Student: The target is the UPF0102 protein HNQ40_001247 from Phycisphaeraceae: MFQRFAHLFVAPMRGAHRRRGRAGEHLAAQHLKKHGYRVLARNLRNRFGEIDLLALAPDGRTVVVVEVKAGSANERFPPELHVTPAKQRKIVALTAQLARRYRLTDRPFRFDVIAVEFPEQGDPVIRHHVGAFASRV

The starting design is an 89-residue minibinder: MNEFGNTPLNPEEKEEYAVIFDKVAEAMFEVQDEIGEKFDFRSEKFTAVKEQYDRLEEALLDIAMAFVNGETFDVSLEEFQSVLKQITN

Here is the predicted structure of the unmutated complex.
């Protein structure tokens, strides 16, 4: 009989940055659902890292870790230009912890980026970068 | 039985549980957004509400992982949704 031990702690942001980030995550989650993904969790984090979205790919096997980048179309560079190596390491570390806790170490993992651009007029633009970076879990 | 002693889901059970999971997860995500909008994150009220939400989110994650592993999970989703509705009211 397993005991539940680890608790992933969420630390939300406030204000306009939080509102845009929340809207971007919602749109990214809806995008995933429309494309046959199943959203498993949002905002998984501990003191060492965070995962914006966790999903099951349409193949029913691949666990996909998604970093969501949200920004205005007027920003100086596209939001998806950079998940730094330091950020990648944090994402991978939390993913490895998740995989061990839930015995998912024999499953394929994929790391995606979803960029959500909010133009001044019209609908947000969503760009999904499948396998944006590679790592072993 | 699998590695954890749980009974594997058959295809019909998997589909049924997927529908239920999606409804509960969507409700959880909506409440998460409501908490962030309704409460000052530095207040004692936010802290209390967030602690209740975090316990439910951990339970949802356990359910999600059981689903990914093709395993049964024992949860009353009616009770889960009832507790969830209390959090923001």

What is the site like?

Tutor: Target strands carry hydrophobic V39, L40 and L44 alongside R38 and R42. Helices and loops add L98, Y102 and more arginines, including R22, R101 and R103. The binder meets them mainly with its first two helices. All structures and outcomes here are computed predictions, and real binding may differ.

Student: Round 1 is F21R+F39E. Binder F21, in helix 1, rests against target R38 and L40, while loop residue F39 has no lasting contact. Would this variant bind better or worse?

Tutor: Neither; predicted binding is about the same, so the starting sequence remains our working design. R21 hydrogen-bonds to the backbone of target V39 but brings positive charge near target R38, effects that may cancel. E39 stays free.

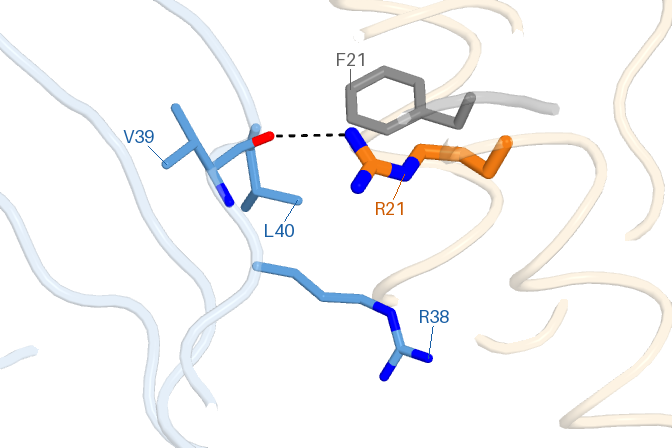
F21R beside target R38, V39 and L40, with the old side chain gray, the new one orange and target residues blue. Each close-up shows one of several predicted models, with close polar atoms joined by dashes; the text follows the consensus of the predictions, so the two can differ.

Student: Round 2 is E37D+F67Y. Binder E37 forms a salt bridge with target R22, and F67, in helix 2, leans on target R38. Should these substitutions be avoided?

Tutor: No, they boost predicted binding, and both enter the working design. The binder repositions, with the shorter D37 still reaching R22. Y67 keeps the ring contact and adds a hydrogen bond to R38. That may help, but the substitutions share the credit.

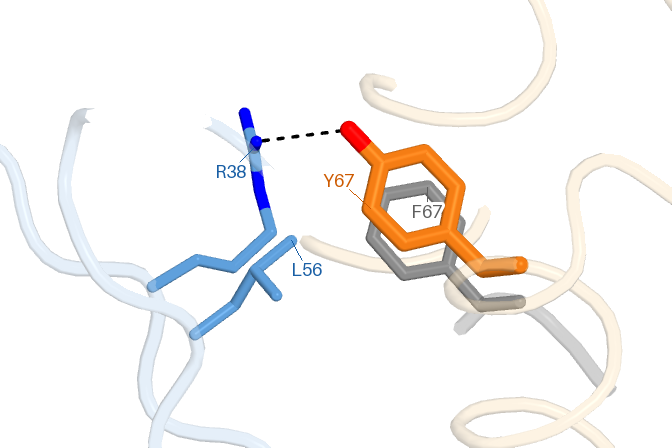
F67Y with target R38 and L56.

Student: Round 3 is Q32H+R42K+E71F. Binder Q32 grazes target R42, the binder's own R42 makes no stable contact, and loop residue E71 pairs with target R103. True or false: the variant binds less well than the working design.

Tutor: True, far less well in the prediction, so it is dropped. H32 only brushes target P12, M13 and N43, and neither K42 nor F71 finds a partner. Binder D62 also loses target R101. Broken salt bridges plausibly explain the decline.

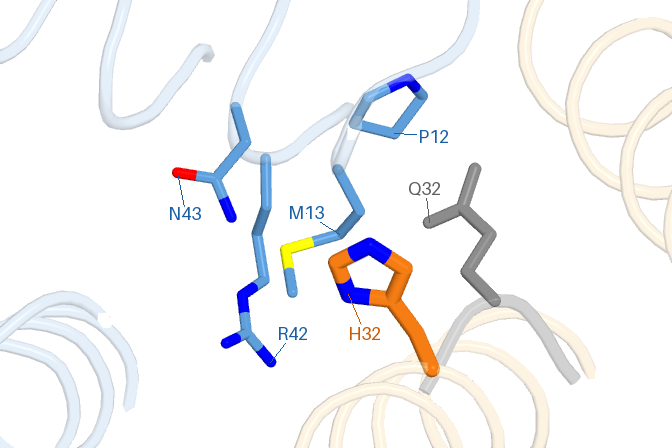
Q32H with target P12, M13, R42 and N43.

Student: Round 4 is F21K+D62K. Binder F21 covers target R38 and L40; D62, in helix 2, pairs with target R101 and hydrogen-bonds to Y102. Better or worse?

Tutor: Predicted binding is far worse, and we keep neither. No reliable arrangement emerges, so the new contacts are unknown. Both lysines would probably face repulsion from target arginines. Since position 21 tolerated arginine in round 1, the charge reversal at 62 is my main suspect.

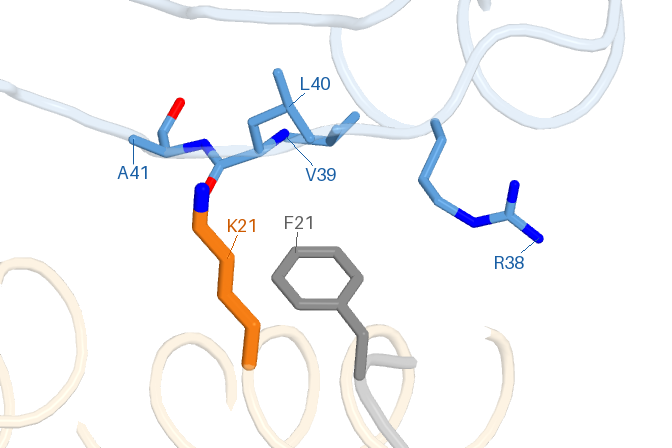
F21K overlaid on the earlier design's pose, near target R38, V39, L40 and A41.

Student: Round 5 is D22F+D37E+Y67L. Binder D22 and D37 pair with target R38 and R22 respectively, and Y67 hydrogen-bonds to R38. Should I avoid this?

Tutor: Yes, expected binding falls steeply, and the working design stays. E37 still pairs with R22, but L67 loses contact. F22 settles on target R38 and L40, which binder F21 vacates. R38 thus loses its polar partners, and a phenyl ring is probably a poor replacement.

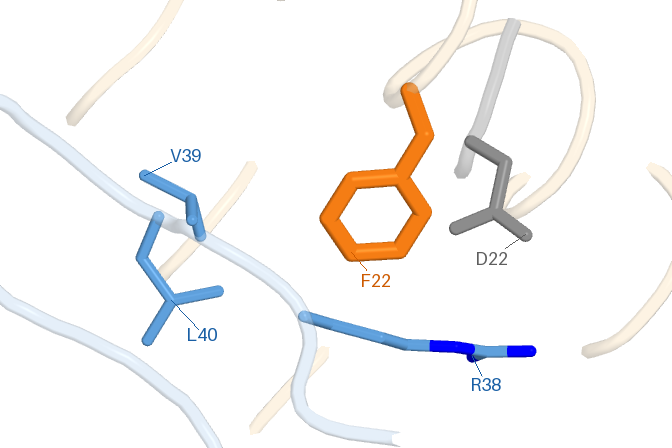
D22F with target R38, V39 and L40.

Student: Round 6 is D33F+R42A. Binder D33, in helix 1, forms a salt bridge with target R42, while binder R42 is unengaged. True or false: binding weakens.

Tutor: True, it is predicted to weaken, so we move on without them. F33 lies against target H26, and A42 remains unengaged. Again, a ring seems not to repay the loss of an acid facing arginine.

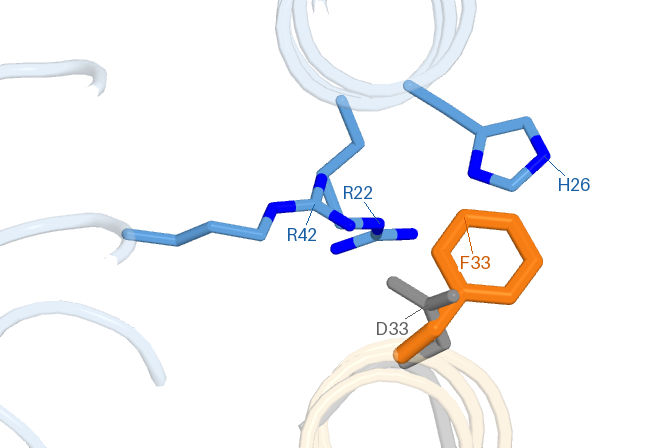
D33F with target R22, H26 and R42.

Student: Round 7 is F29I+Y67F. Binder F29, in helix 1, spans target V39, A41 and R42; Y67 lies on and hydrogen-bonds to target R38. Which way does binding go?

Tutor: Down, in the prediction, so both are discarded. I29 reaches only R42, F67 cannot make the hydrogen bond, and binder D33 loses its salt bridge. Isoleucine may be too small to cover this strand, though either substitution could contribute.

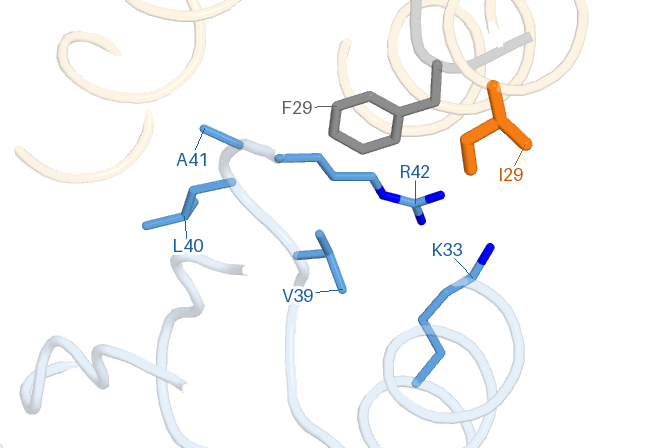
F29I with target K33, V39, L40, A41 and R42.

Student: Round 8 is L60Y+V83I. Binder L60, in helix 2, just skims target L40, and V83, in helix 3, has no regular target contact. Are these worth avoiding?

Tutor: No, computed binding improves, and the working design takes both. Y60 sits against L40 and hydrogen-bonds to its backbone, while I83 remains uninvolved. As the binder shifts, its Q32 bonds to the backbone of target R42, though D62 loses target R101. Tyrosine likely suits a strand offering both a greasy side chain and accessible backbone.

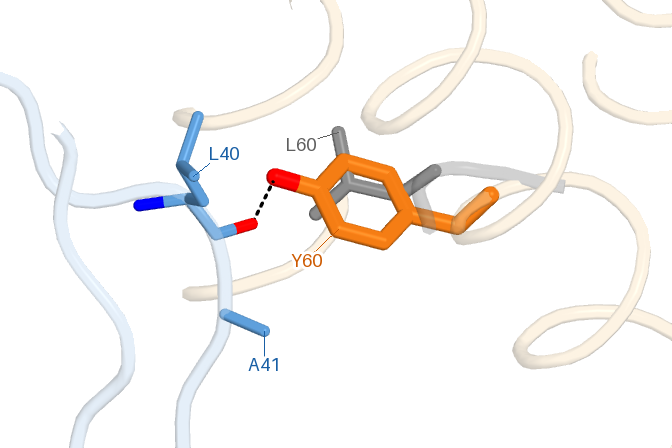
L60Y with target L40 and A41.

Student: Round 9 is E30W+K38E. Neither binder residue, in helix 1 and the following loop, holds on to the target. True or false: the variant binds less well.

Tutor: False; it is expected to bind about as well, and we leave the working design alone. W30 only grazes target P12 and R14, and E38 finds no partner. Bulk or negative charge apparently adds little without close contact.

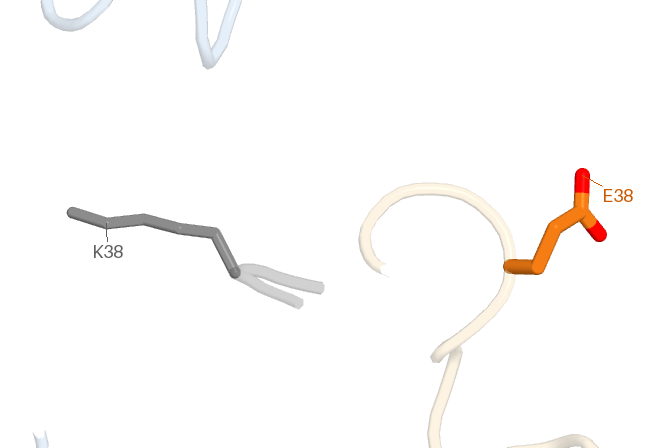
K38E, with the old binder overlaid on the new pose and no target residue close enough to draw.

Student: Round 10 is F39E+K50A+D54E. Binder F39, in a loop, and K50 and D54, in helix 2, all lack persistent target contacts. Better or worse?

Tutor: Better; predicted binding improves, and all three are carried forward. Only E54 reaches the target, faintly, at H7. In the adjusted pose, binder L61 and M65 meet target L98, and D62 regains target R101. A more negative binder may suit this arginine-rich surface, but the new side chains' own contacts don't explain the gain.

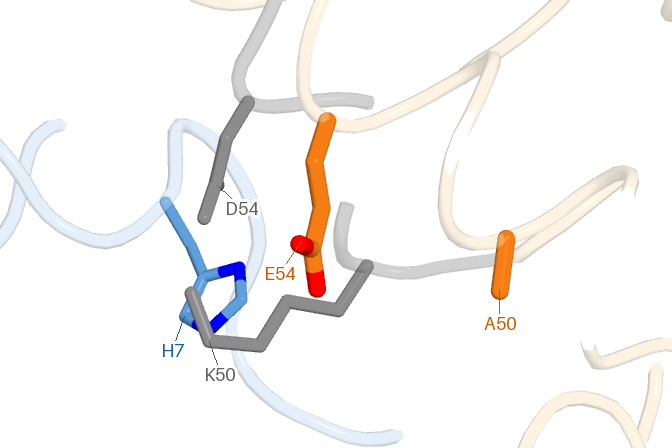
D54E and K50A with target H7.

Student: Round 11 is A18E+F41Y+M65F. Binder A18 brushes target R38, loop residue F41 is free, and M65, in helix 2, nestles against target L98 and Y102. Should I steer clear?

Tutor: Yes, modelled binding drops, so none is kept. E18 and Y41 merely skim target R38 and R14. F65 meets target L54, Y102 and L104 but leaves L98, and binder L61 loses L98 and Y102. The ring may crowd its neighbor, though that needn't be what weakens the design.

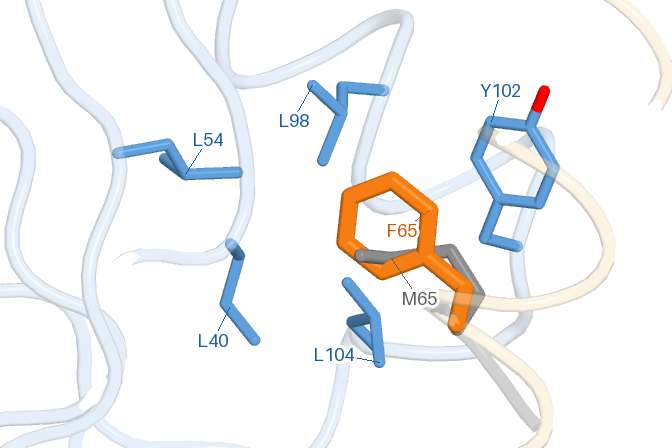
M65F with target L40, L54, L98, Y102 and L104.

Student: Round 12 is I35Y+R42H+E58Y. Binder I35 and R42 are unengaged, while E58, in helix 2, pairs with target R4 and R101. True or false: binding suffers.

Tutor: False; the prediction is about level, and the working design stands. Y35 and H42 stay unengaged. Y58 rests on target A6 and H7, and binder F4 meets target R101, which D62 releases. New packing may offset the lost salt bridges here.

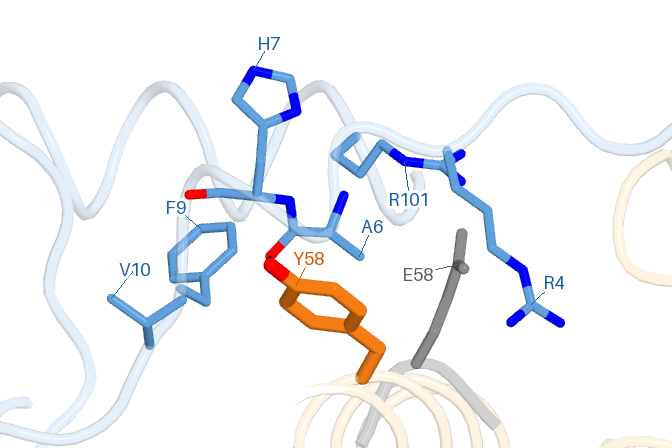
E58Y with target R4, A6, H7, F9, V10 and R101.

Student: Round 13 is M65F+K85S. Binder M65 again starts against target L98 and Y102, and K85, in helix 3, has no target partner. Better or worse?

Tutor: Neither, by prediction, so we don't adopt it. S85 stays free. F65 keeps L98 and Y102 and adds target L54 and L104, but binder L61 loses packing and D62 its hydrogen bond to Y102. It looks like an even trade, suggesting that M65F alone doesn't explain round 11.

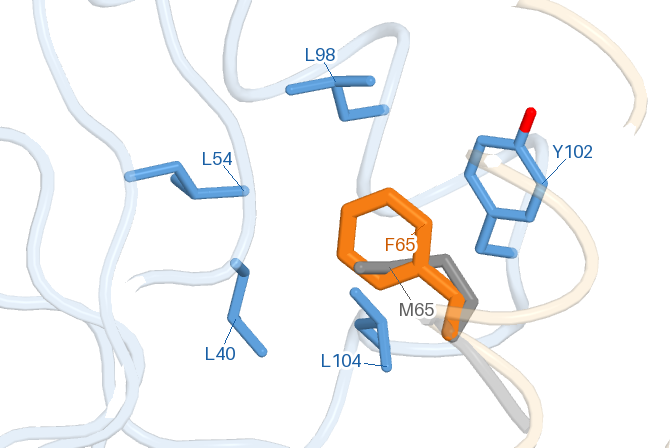
M65F with target L40, L54, L98, Y102 and L104.

Student: Round 14 is F29L+Y60R. Binder F29 covers target V39, A41 and R42, and Y60 holds target L40 by side chain and backbone. Should this be avoided?

Tutor: Yes, predicted binding plunges, and both are rejected. L29 contacts target H26 and R42, while R60 only skims the strand. Binder Q32 and D33 both let go of target R42. Removing the rings probably loosens the hold on this strand, and the added positive charge may compound it.

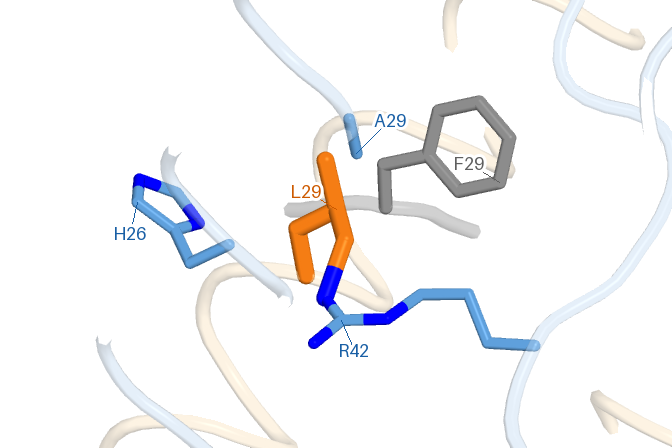
F29L, with the old binder overlaid on the new pose, near target H26, A29 and R42.

Student: Round 15 is E54D+Y67F. Binder E54 grazes target H7; Y67 lies on target R38 and L40, hydrogen-bonding to R38. True or false: this binds less well.

Tutor: False; it is modelled to bind about equally, and the working design is unchanged. D54 makes a backbone hydrogen bond with target R4, and F67 keeps the packing. The hydroxyl seems dispensable here, which points toward F29I in round 7, although the background differs.

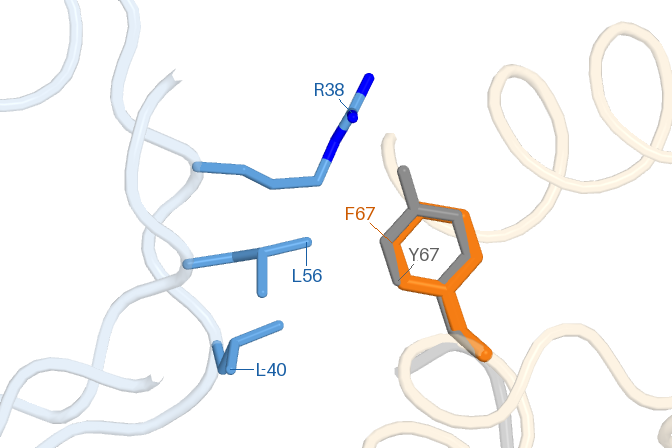
Y67F with target R38, L40 and L56.

Student: Round 16 is A25L+V68I. Binder A25, in helix 1, brushes target V39. V68, in helix 2, touches target L40 and R107, with a backbone hydrogen bond to R107. Better or worse?

Tutor: Worse; expected binding drops, and we keep the smaller residues. L25 only skims target V39 and L40. I68 retains L40 and the hydrogen bond but swaps R107 packing for target L104. Space may be tight, but the contacts give no clear cause.

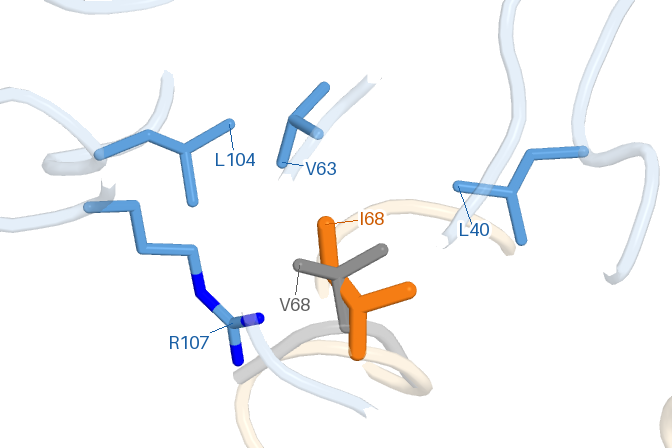
V68I with target L40, V63, L104 and R107.

Student: Round 17 is E54D+E58D+L61V. Binder E54 grazes target H7, E58 pairs with target R4 and R101, and L61 sits among target F5, L44, L98 and Y102. Should I avoid these?

Tutor: Not necessarily; they are predicted to be neutral, though none is retained. D54 loses contact, D58 keeps only R4, V61 keeps only Y102, and binder D62 loses R101. The thinner contacts don't explain why the prediction holds up.

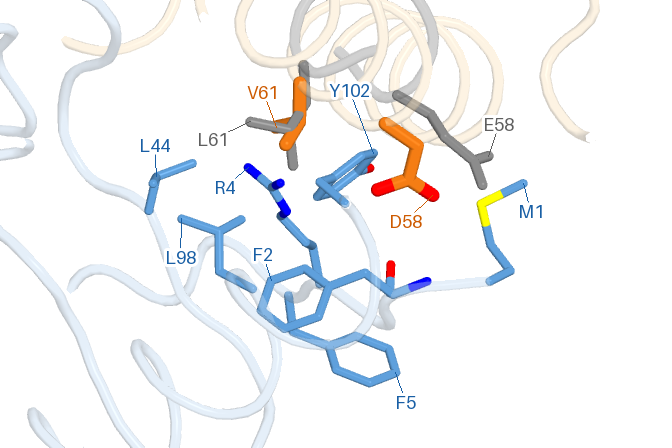
L61V and E58D with target M1, F2, R4, F5, L44, L98 and Y102.

Student: Which design is best overall?

Tutor: The one from round 10, carrying E37D+F39E+K50A+D54E+L60Y+F67Y+V83I. It is predicted to bind far better than the start, with a confidently modelled interface: MNEFGNTPLNPEEKEEYAVIFDKVAEAMFEVQDEIGDKEDFRSEKFTAVAEQYERLEEAYLDIAMAYVNGETFDVSLEEFQSILKQITN

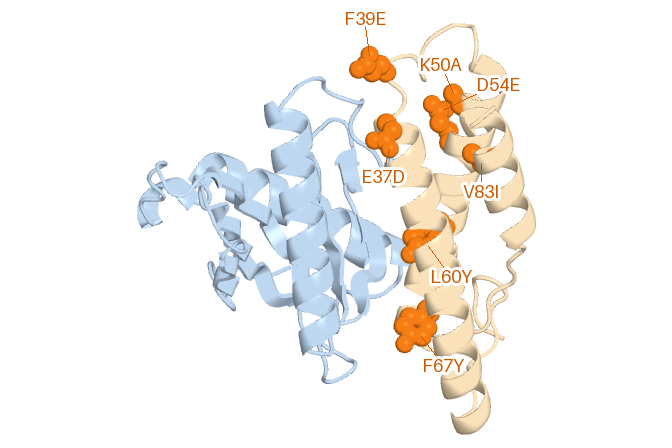
The final complex, with the target pale blue, the binder pale orange and side chains that differ from the start as orange spheres.

Student: So what does this target want?

Tutor: The predictions favor aromatic rings along the target strand from R38 to R42: binder F29, Y60 with its backbone hydrogen bond, and tyrosine or phenylalanine at 67. Binder F21 and V68 also cover target L40, while hydrophobic 61 and 65 meet target L98 and Y102 and tolerate some change in size.

Around this, they favor acids facing arginines: binder D22, D33, D37, D62 and E71 opposite target R38, R42, R22, R101 and R103 respectively. Position 58 is more forgiving.

They disfavor replacing those acids with phenylalanine or lysine, removing the rings at 29, 60 or 67, and enlarging 25 and 68 together. Since every substitution came with others, these single-position lessons remain inferences.